Interviewer: The target is Arabidopsis thaliana putative cysteine-rich repeat secretory protein 14 (CRRSP14): LNMNNPYLYHKCSANQGEYKLGSLYKKSLDSGIQQLSKDNEVFRGGFVYMDHTDPNGTLRVYITFQCRGDIYGSHCRSCFATARAELFKRCPRDKAAIIWYDQCFLEFSSISTGGKINYDDNICIDTARARPNAKTHTGDDSVLEFLRLFENLTNIAVTKRNNFVKDVEKPALYAAGEKRFGNKKIYVMVQCTHDLTPRACVECVNHNVRQFQDCYEDKPVGLKKGARVLGRSCNFRFERYPFVNAKTSPNYLKF

The starting nanobody, numbered sequentially along its chain, is: QVQLQESGGGLVQAGGSLRLSCTTSGLTFSTYAFSWFRQAPGEEREFVGAISWSGDSTDYADSVKGRFTISRDNAKNTFYLQMNSLKTEDTAVYYCAADRSGYYFYSSSAYDYWGQGTQVTVSS

Predicted structure:
């Protein structure tokens, strides 16, 4: 099992303003993060969206945390601890901020956005240089294999429940799998924040694939060694190597 | 130049059937996804159903599930909406839409390519 959990990206959202040390907003934010840190159900399930208010009920802070769909328990808690520490170092005064790690993300905001798709700050990340070849070879097999696997994984993500989390009937909104094409394999994962409906998740991940196609000037994903689209509401990733734990991934698909 | 053209609309009695066609040109049909939307007077366009590039992923609005079926024919560059057990509430202008990514969307605002529309009227 790969224990590496690299930092991916963060954003301090200037448009919601700043808070001062000692302010009621900061106290409410710290209290909400502390409450989250003590909630074992969050780390068992790998997701929370919560609003938290000061003792007098005058301010609200909204907190979202999600582990990658194959990460539970102590690994999920470890990622939260890392994300918590770094987010406040990197965004020490902002009322809204987000940080992504390979295995989780943590976000807070002064504005409620739960249950809705948010495309702000979507980013394409390429793990290998795209070849600038003309259309002499499109990689048709690799494009079709990626598209077929992505399609199957998206359907699984929005129809199948998570069999590793007890008493949750909602679809997992996560799927991962692998597919052989030629003498190579690709490994793919899709995930939505668990507060989305199944149809919102489909729309979000389909938007991410379209964005990925635009990022790479119509070059097929099969010509790249790996890439992802990282988003606030959903993300996908493909690589030429395994990057999720198949044994803890719900409904892992082999083609 | 991408073009979409609907056909097959008309007047039909409640309980009847119609089949709409959307013929396409100027695109690589086999790699596109397609959706049907409809719009009644004074209302927003609403999602009816969609089909992915492969044909293996489909979805339908709850109001039409079990009555409407989408299919595609890559040889004819055409996709279809089979409408059975029609109700007066199905009366609308029906539009087809296409997406180059090969995947479909529920929001009409996500699509750049649209047909001109065909009227379907269901009488009681």

Designer: All structures and binding outcomes here are a model's predictions, not laboratory measurements.

Interviewer: What does L27F/Y104F/A110R do to the nanobody?

Designer: L27 in CDR1 has no lasting target contact, while CDR3's Y104 and A110 make backbone hydrogen bonds to target N206 and R210, respectively. Computed binding goes down sharply. The binder cannot be placed reliably, and no single substitution can be blamed.

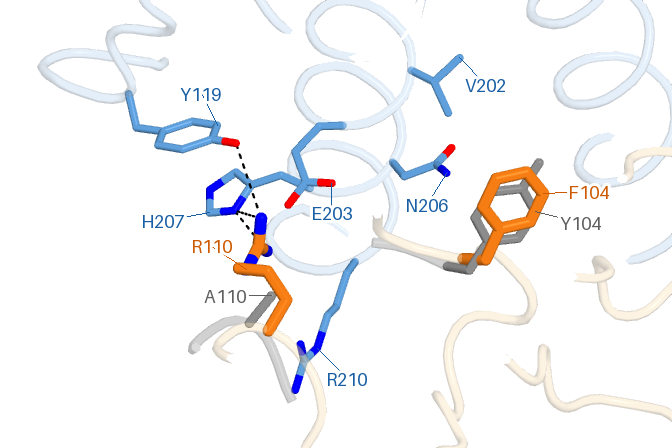
Binder A110R and Y104F near target E203, N206 and R210, with old side chains gray, new ones orange and target residues blue. The close-ups each come from a single predicted structure, whose polar contacts are dashed; some don't hold up in repeat predictions, and the text doesn't count them.

Interviewer: And A110Y alone, at the position that bonds to target R210?

Designer: The modelled interaction gets much weaker, again without a trustworthy pose. A rigid, uncharged ring may fit poorly here. The starting design remains the running best.

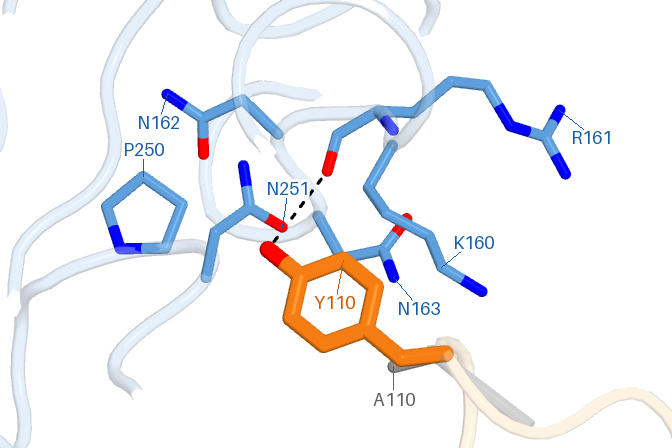
Binder A110Y near target K160, R161 and N162, with the old binder overlaid on the new pose.

Interviewer: What about S57N/G102Y/S107E?

Designer: S57 in CDR2 hydrogen-bonds to target E151. In CDR3, G102 has no regular partner and S107 bonds to target E203. Computed binding is essentially unchanged, so the variant is dropped. N57 and E107 keep those partners and Y102 rests against target L147, but binder S101 loses its bond to target Q213, perhaps cancelling any gain.

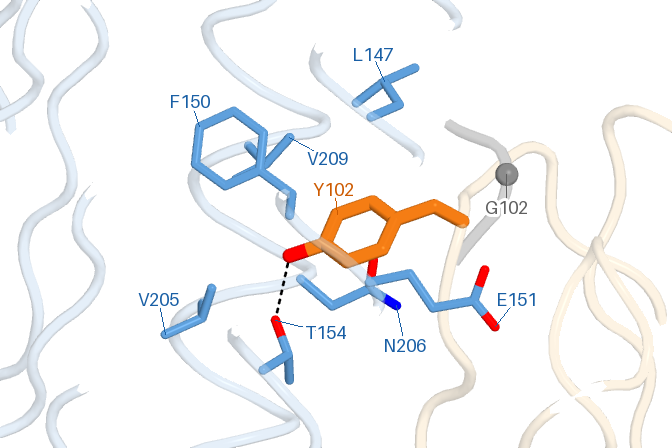
Binder G102Y among target L147, F150, E151 and V209.

Interviewer: How does D56E/G102Y/A110R fare?

Designer: D56 in CDR2 forms a salt bridge with target R148 but lies near negative E151; G102 is unengaged, and A110 bonds to target R210. The modelled interaction gets stronger, making this the running best. E56 loses the bridge, R110 only grazes the target, and Y102 contacts target L147 and Q213. The added ring may bury useful surface, though its effect is not isolated.

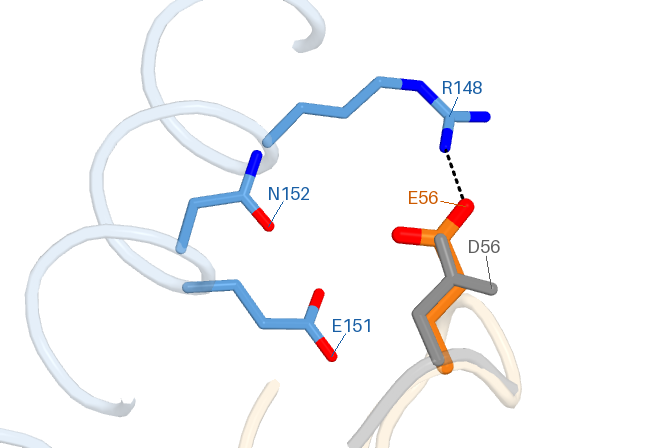
Binder D56E beside target R148, E151 and N152.

Interviewer: What happens with T31Y/F105W on top of that?

Designer: T31 in CDR1 makes no consistent contact, and F105 in CDR3 lies against target E203, N206 and H207. Computed binding drops steeply, so neither is kept. W105 retains those neighbours and Y31 reaches target D140 and L144, while binder Y103 loses its bond to target L147 and moves toward R210 and Q213. That rearrangement may be costly.

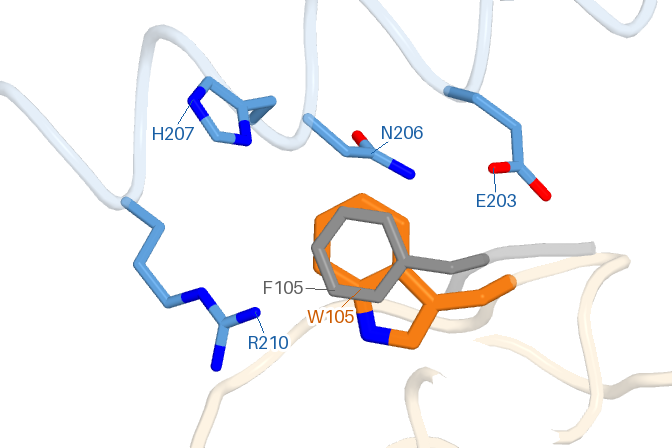
Binder F105W against target E203, N206, H207 and R210.

Interviewer: And Y104F/S107Q?

Designer: The old residues bond through their backbones, to target N206 and E203. The modelled interaction weakens, and the running best stands. Both bonds survive, but the salt bridge from binder D99 to target R210 disappears, as does binder W53's contact with target L147. These indirect losses could explain the decline.

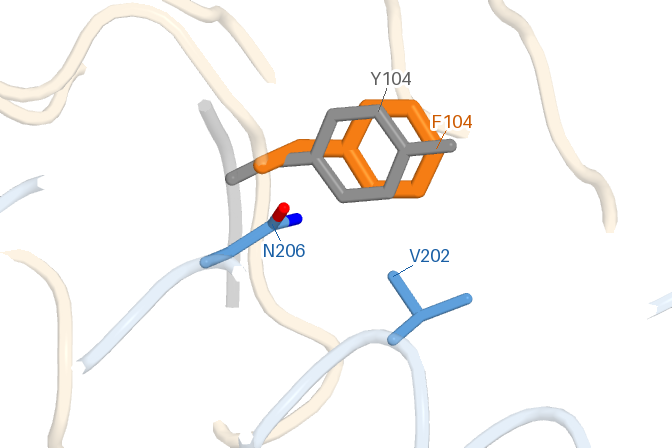
Binder Y104F near target V202 and N206.

Interviewer: What about the pairing Y104F/F105W?

Designer: Y104 holds target N206 through its backbone, and F105 covers target E203, N206 and H207. Computed binding goes up, and both substitutions carry forward. Their own contacts persist, while binder S101 gains a bond to target N206 and binder Y102 settles against target F150 and E151. Each appeared in weaker variants, so the benefit seems to depend on how the whole loop sits.

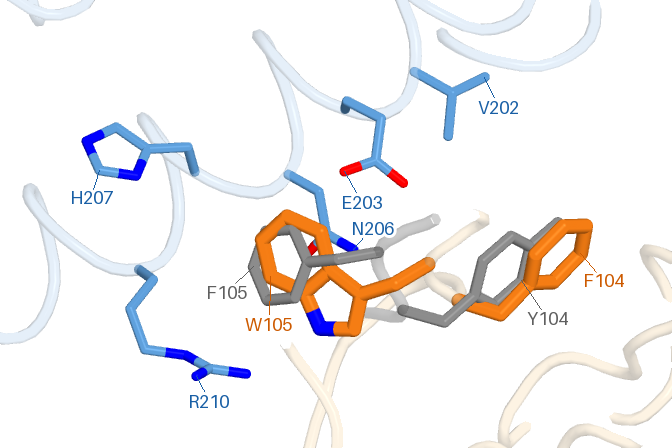
Binder Y104F and F105W beside target V202, E203, N206 and H207.

Interviewer: What does T31Y do by itself?

Designer: T31 still lacks a partner. With tyrosine, the modelled interaction gets stronger, giving a new running best. Y31 leans on target L144, probably extending the hydrophobic contact, and nothing else shifts. Its earlier showing alongside F105W suggests that this depends on the accompanying CDR3.

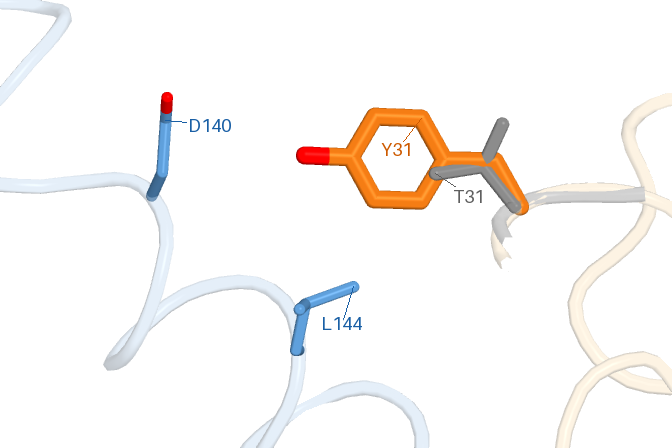
Binder T31Y near target D140 and L144.

Interviewer: How about S101H/Y106D/S107H, all in CDR3?

Designer: S101 bonds to target N206, Y106 lies across target R199, V202 and E203, and S107's backbone bonds to that same glutamate. Computed binding falls a long way, and the variant is discarded. No dependable pose emerges. Trading a ring for a negative charge beside target E203 is a plausible cause, but the histidines could also matter.

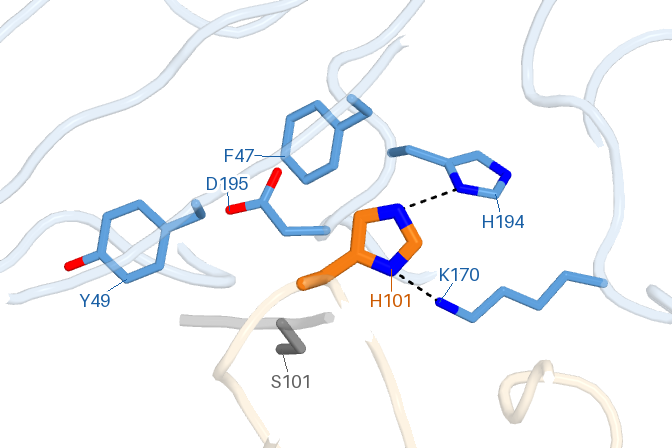
Binder S101H near target F47, Y49 and H194, with the old binder overlaid on the new pose.

Interviewer: And L27F/F34M/S57N/S107E?

Designer: CDR1's L27 and F34 have no stable target contacts, S57 bonds to target E151, and S107 to target E203. Computed binding edges up, and all four are kept. F27 and M34 stay off the interface, N57 nestles against target E151 and N155, and E107 against target E203. Binder R110 also gains a salt bridge to that glutamate. These additions may account for the small gain, but their shares are unknown.

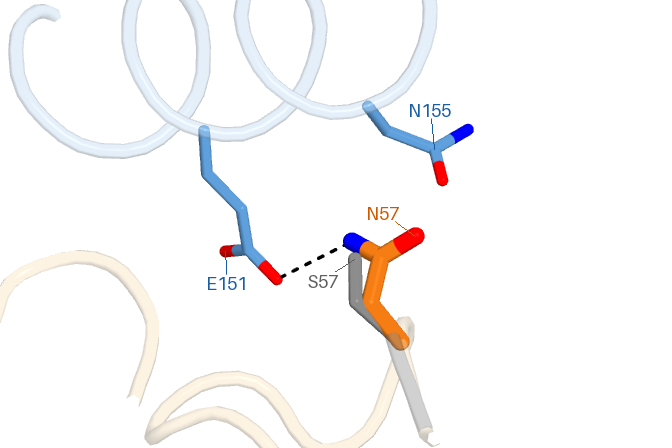
Binder S57N beside target E151 and N155.

Interviewer: What does the charge reversal R100E do?

Designer: R100 in CDR3 makes a backbone hydrogen bond to target R210. The modelled interaction becomes far weaker, so arginine stays. E100 hardly reaches that residue, and binder Y106 loses packing against target E203. Binder D112 gains a salt bridge to target R210, which apparently cannot make up for a disturbed loop.

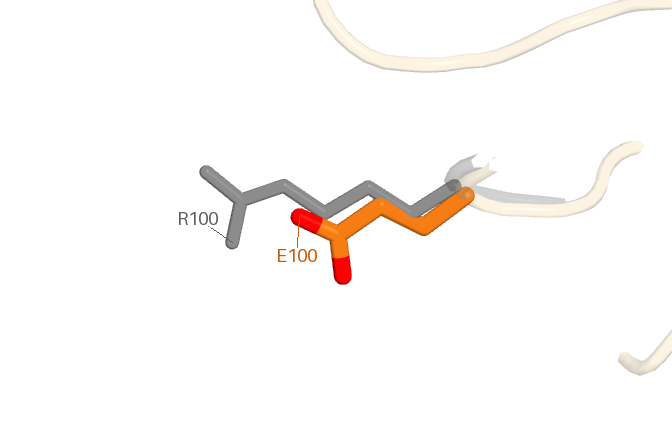
Binder R100E, with no target residue near enough to draw.

Interviewer: And E107H?

Designer: E107 touches target E203 and bonds to it through the backbone. Computed binding goes down slightly, so glutamate is retained. Histidine makes the same contacts, which leaves the difference unexplained.

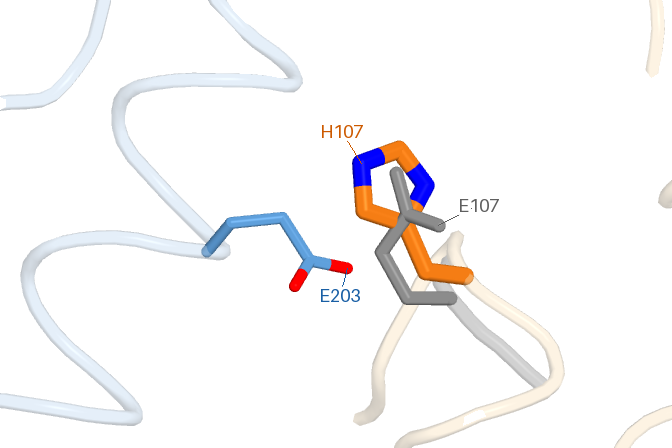
Binder E107H next to target E203.

Interviewer: What about W53Y in CDR2?

Designer: W53 sits on target L144, L147 and R148 and hydrogen-bonds to E151. The modelled interaction holds about level, and the running best keeps tryptophan. Tyrosine covers the same three residues and hydrogen-bonds to the target backbone instead, suggesting that either ring suits this patch.

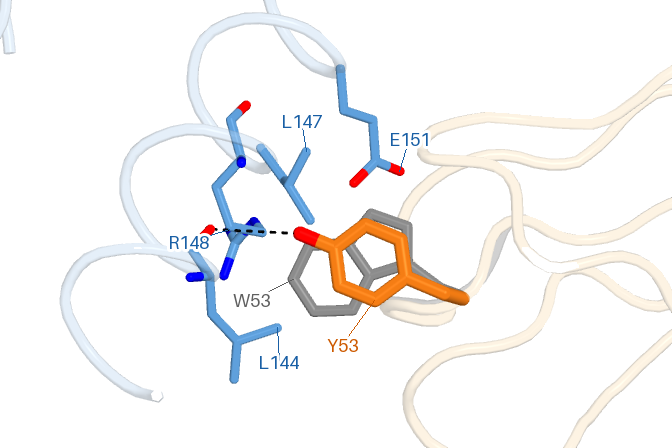
Binder W53Y among target L144, L147, R148 and E151.

Interviewer: How does R110H compare?

Designer: By now, R110 hydrogen-bonds to target Y119 and H207 besides its salt bridge with E203. Computed binding goes down, and the substitution is left behind. H110 manages only a hydrogen bond to target E203. Being shorter and mostly neutral, it probably cannot replace arginine's reach and charge.

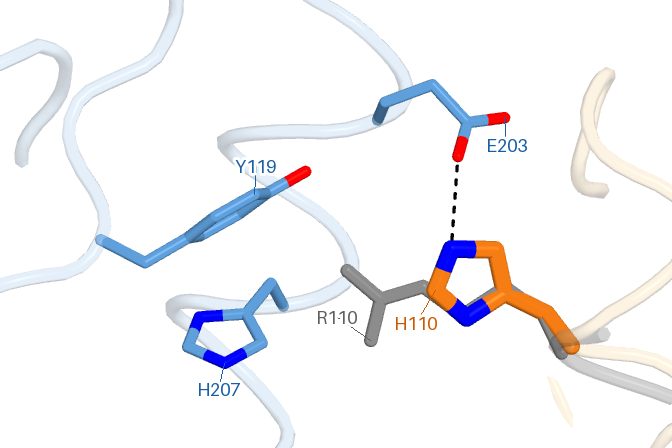
Binder R110H near target Y119, E203 and H207.

Interviewer: And W105F/S108P?

Designer: W105 rests on target E203, N206 and H207, while S108 in CDR3 has no persistent contact. The modelled interaction gets weaker, so neither is adopted. F105 keeps the same partners and P108 gains none, but binder Y102 loses packing on target T154, and binder Y103 its bond to target N155. Either the smaller ring or proline's rigidity might shift the loop.

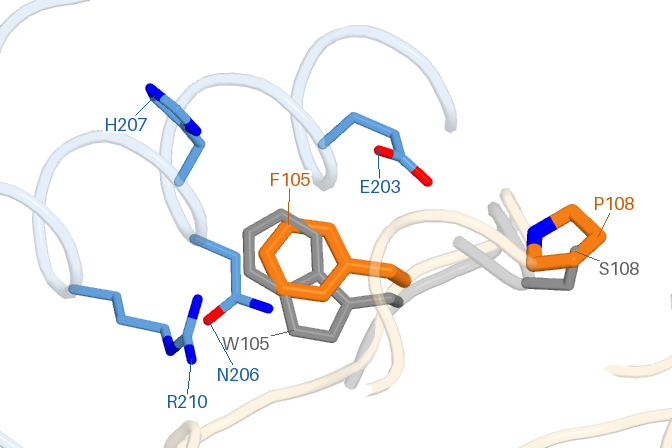
Binder W105F and S108P with target E203, N206, H207 and R210.

Interviewer: Which design comes out best overall?

Designer: The one carrying L27F/T31Y/F34M/D56E/S57N/G102Y/Y104F/F105W/S107E/A110R. Its computed binding is far stronger than the starting design's, and its interface is confidently predicted: QVQLQESGGGLVQAGGSLRLSCTTSGFTFSYYAMSWFRQAPGEEREFVGAISWSGENTDYADSVKGRFTISRDNAKNTFYLQMNSLKTEDTAVYYCAADRSYYFWYESSRYDYWGQGTQVTVSS

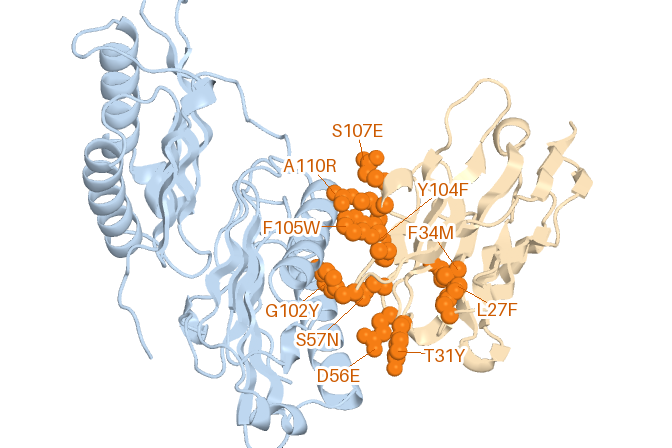
The final complex, with the target pale blue, the binder pale orange and substituted side chains as orange spheres.

Interviewer: So what does this target want from a binder?

Designer: The predictions favor aromatic rings laid along its helices. Binder Y31 and a tryptophan or tyrosine at 53 cover the patch around target L144. Binder Y102 and Y103 span target F150 to N155 and reach V202 and V209, while binder W105 and Y106 cover target R199 to H207. Tryptophan at 105 is favored together with phenylalanine at 104.

Around those rings, they favor matched polar partners. Binder S52, S54 and N57 hydrogen-bond to target E151, and binder D59, D99 and R110 pair with target R199, R210 and E203, respectively. Binder positions 100, 104, 106 and 107 supply backbone hydrogen bonds, so loop shape probably matters too.

They disfavor glutamate at 100, tyrosine or histidine at 110, and the combinations containing Y106D or S108P. Because the same substitution can accompany either a predicted gain or a loss, each is best judged with the rest of its design.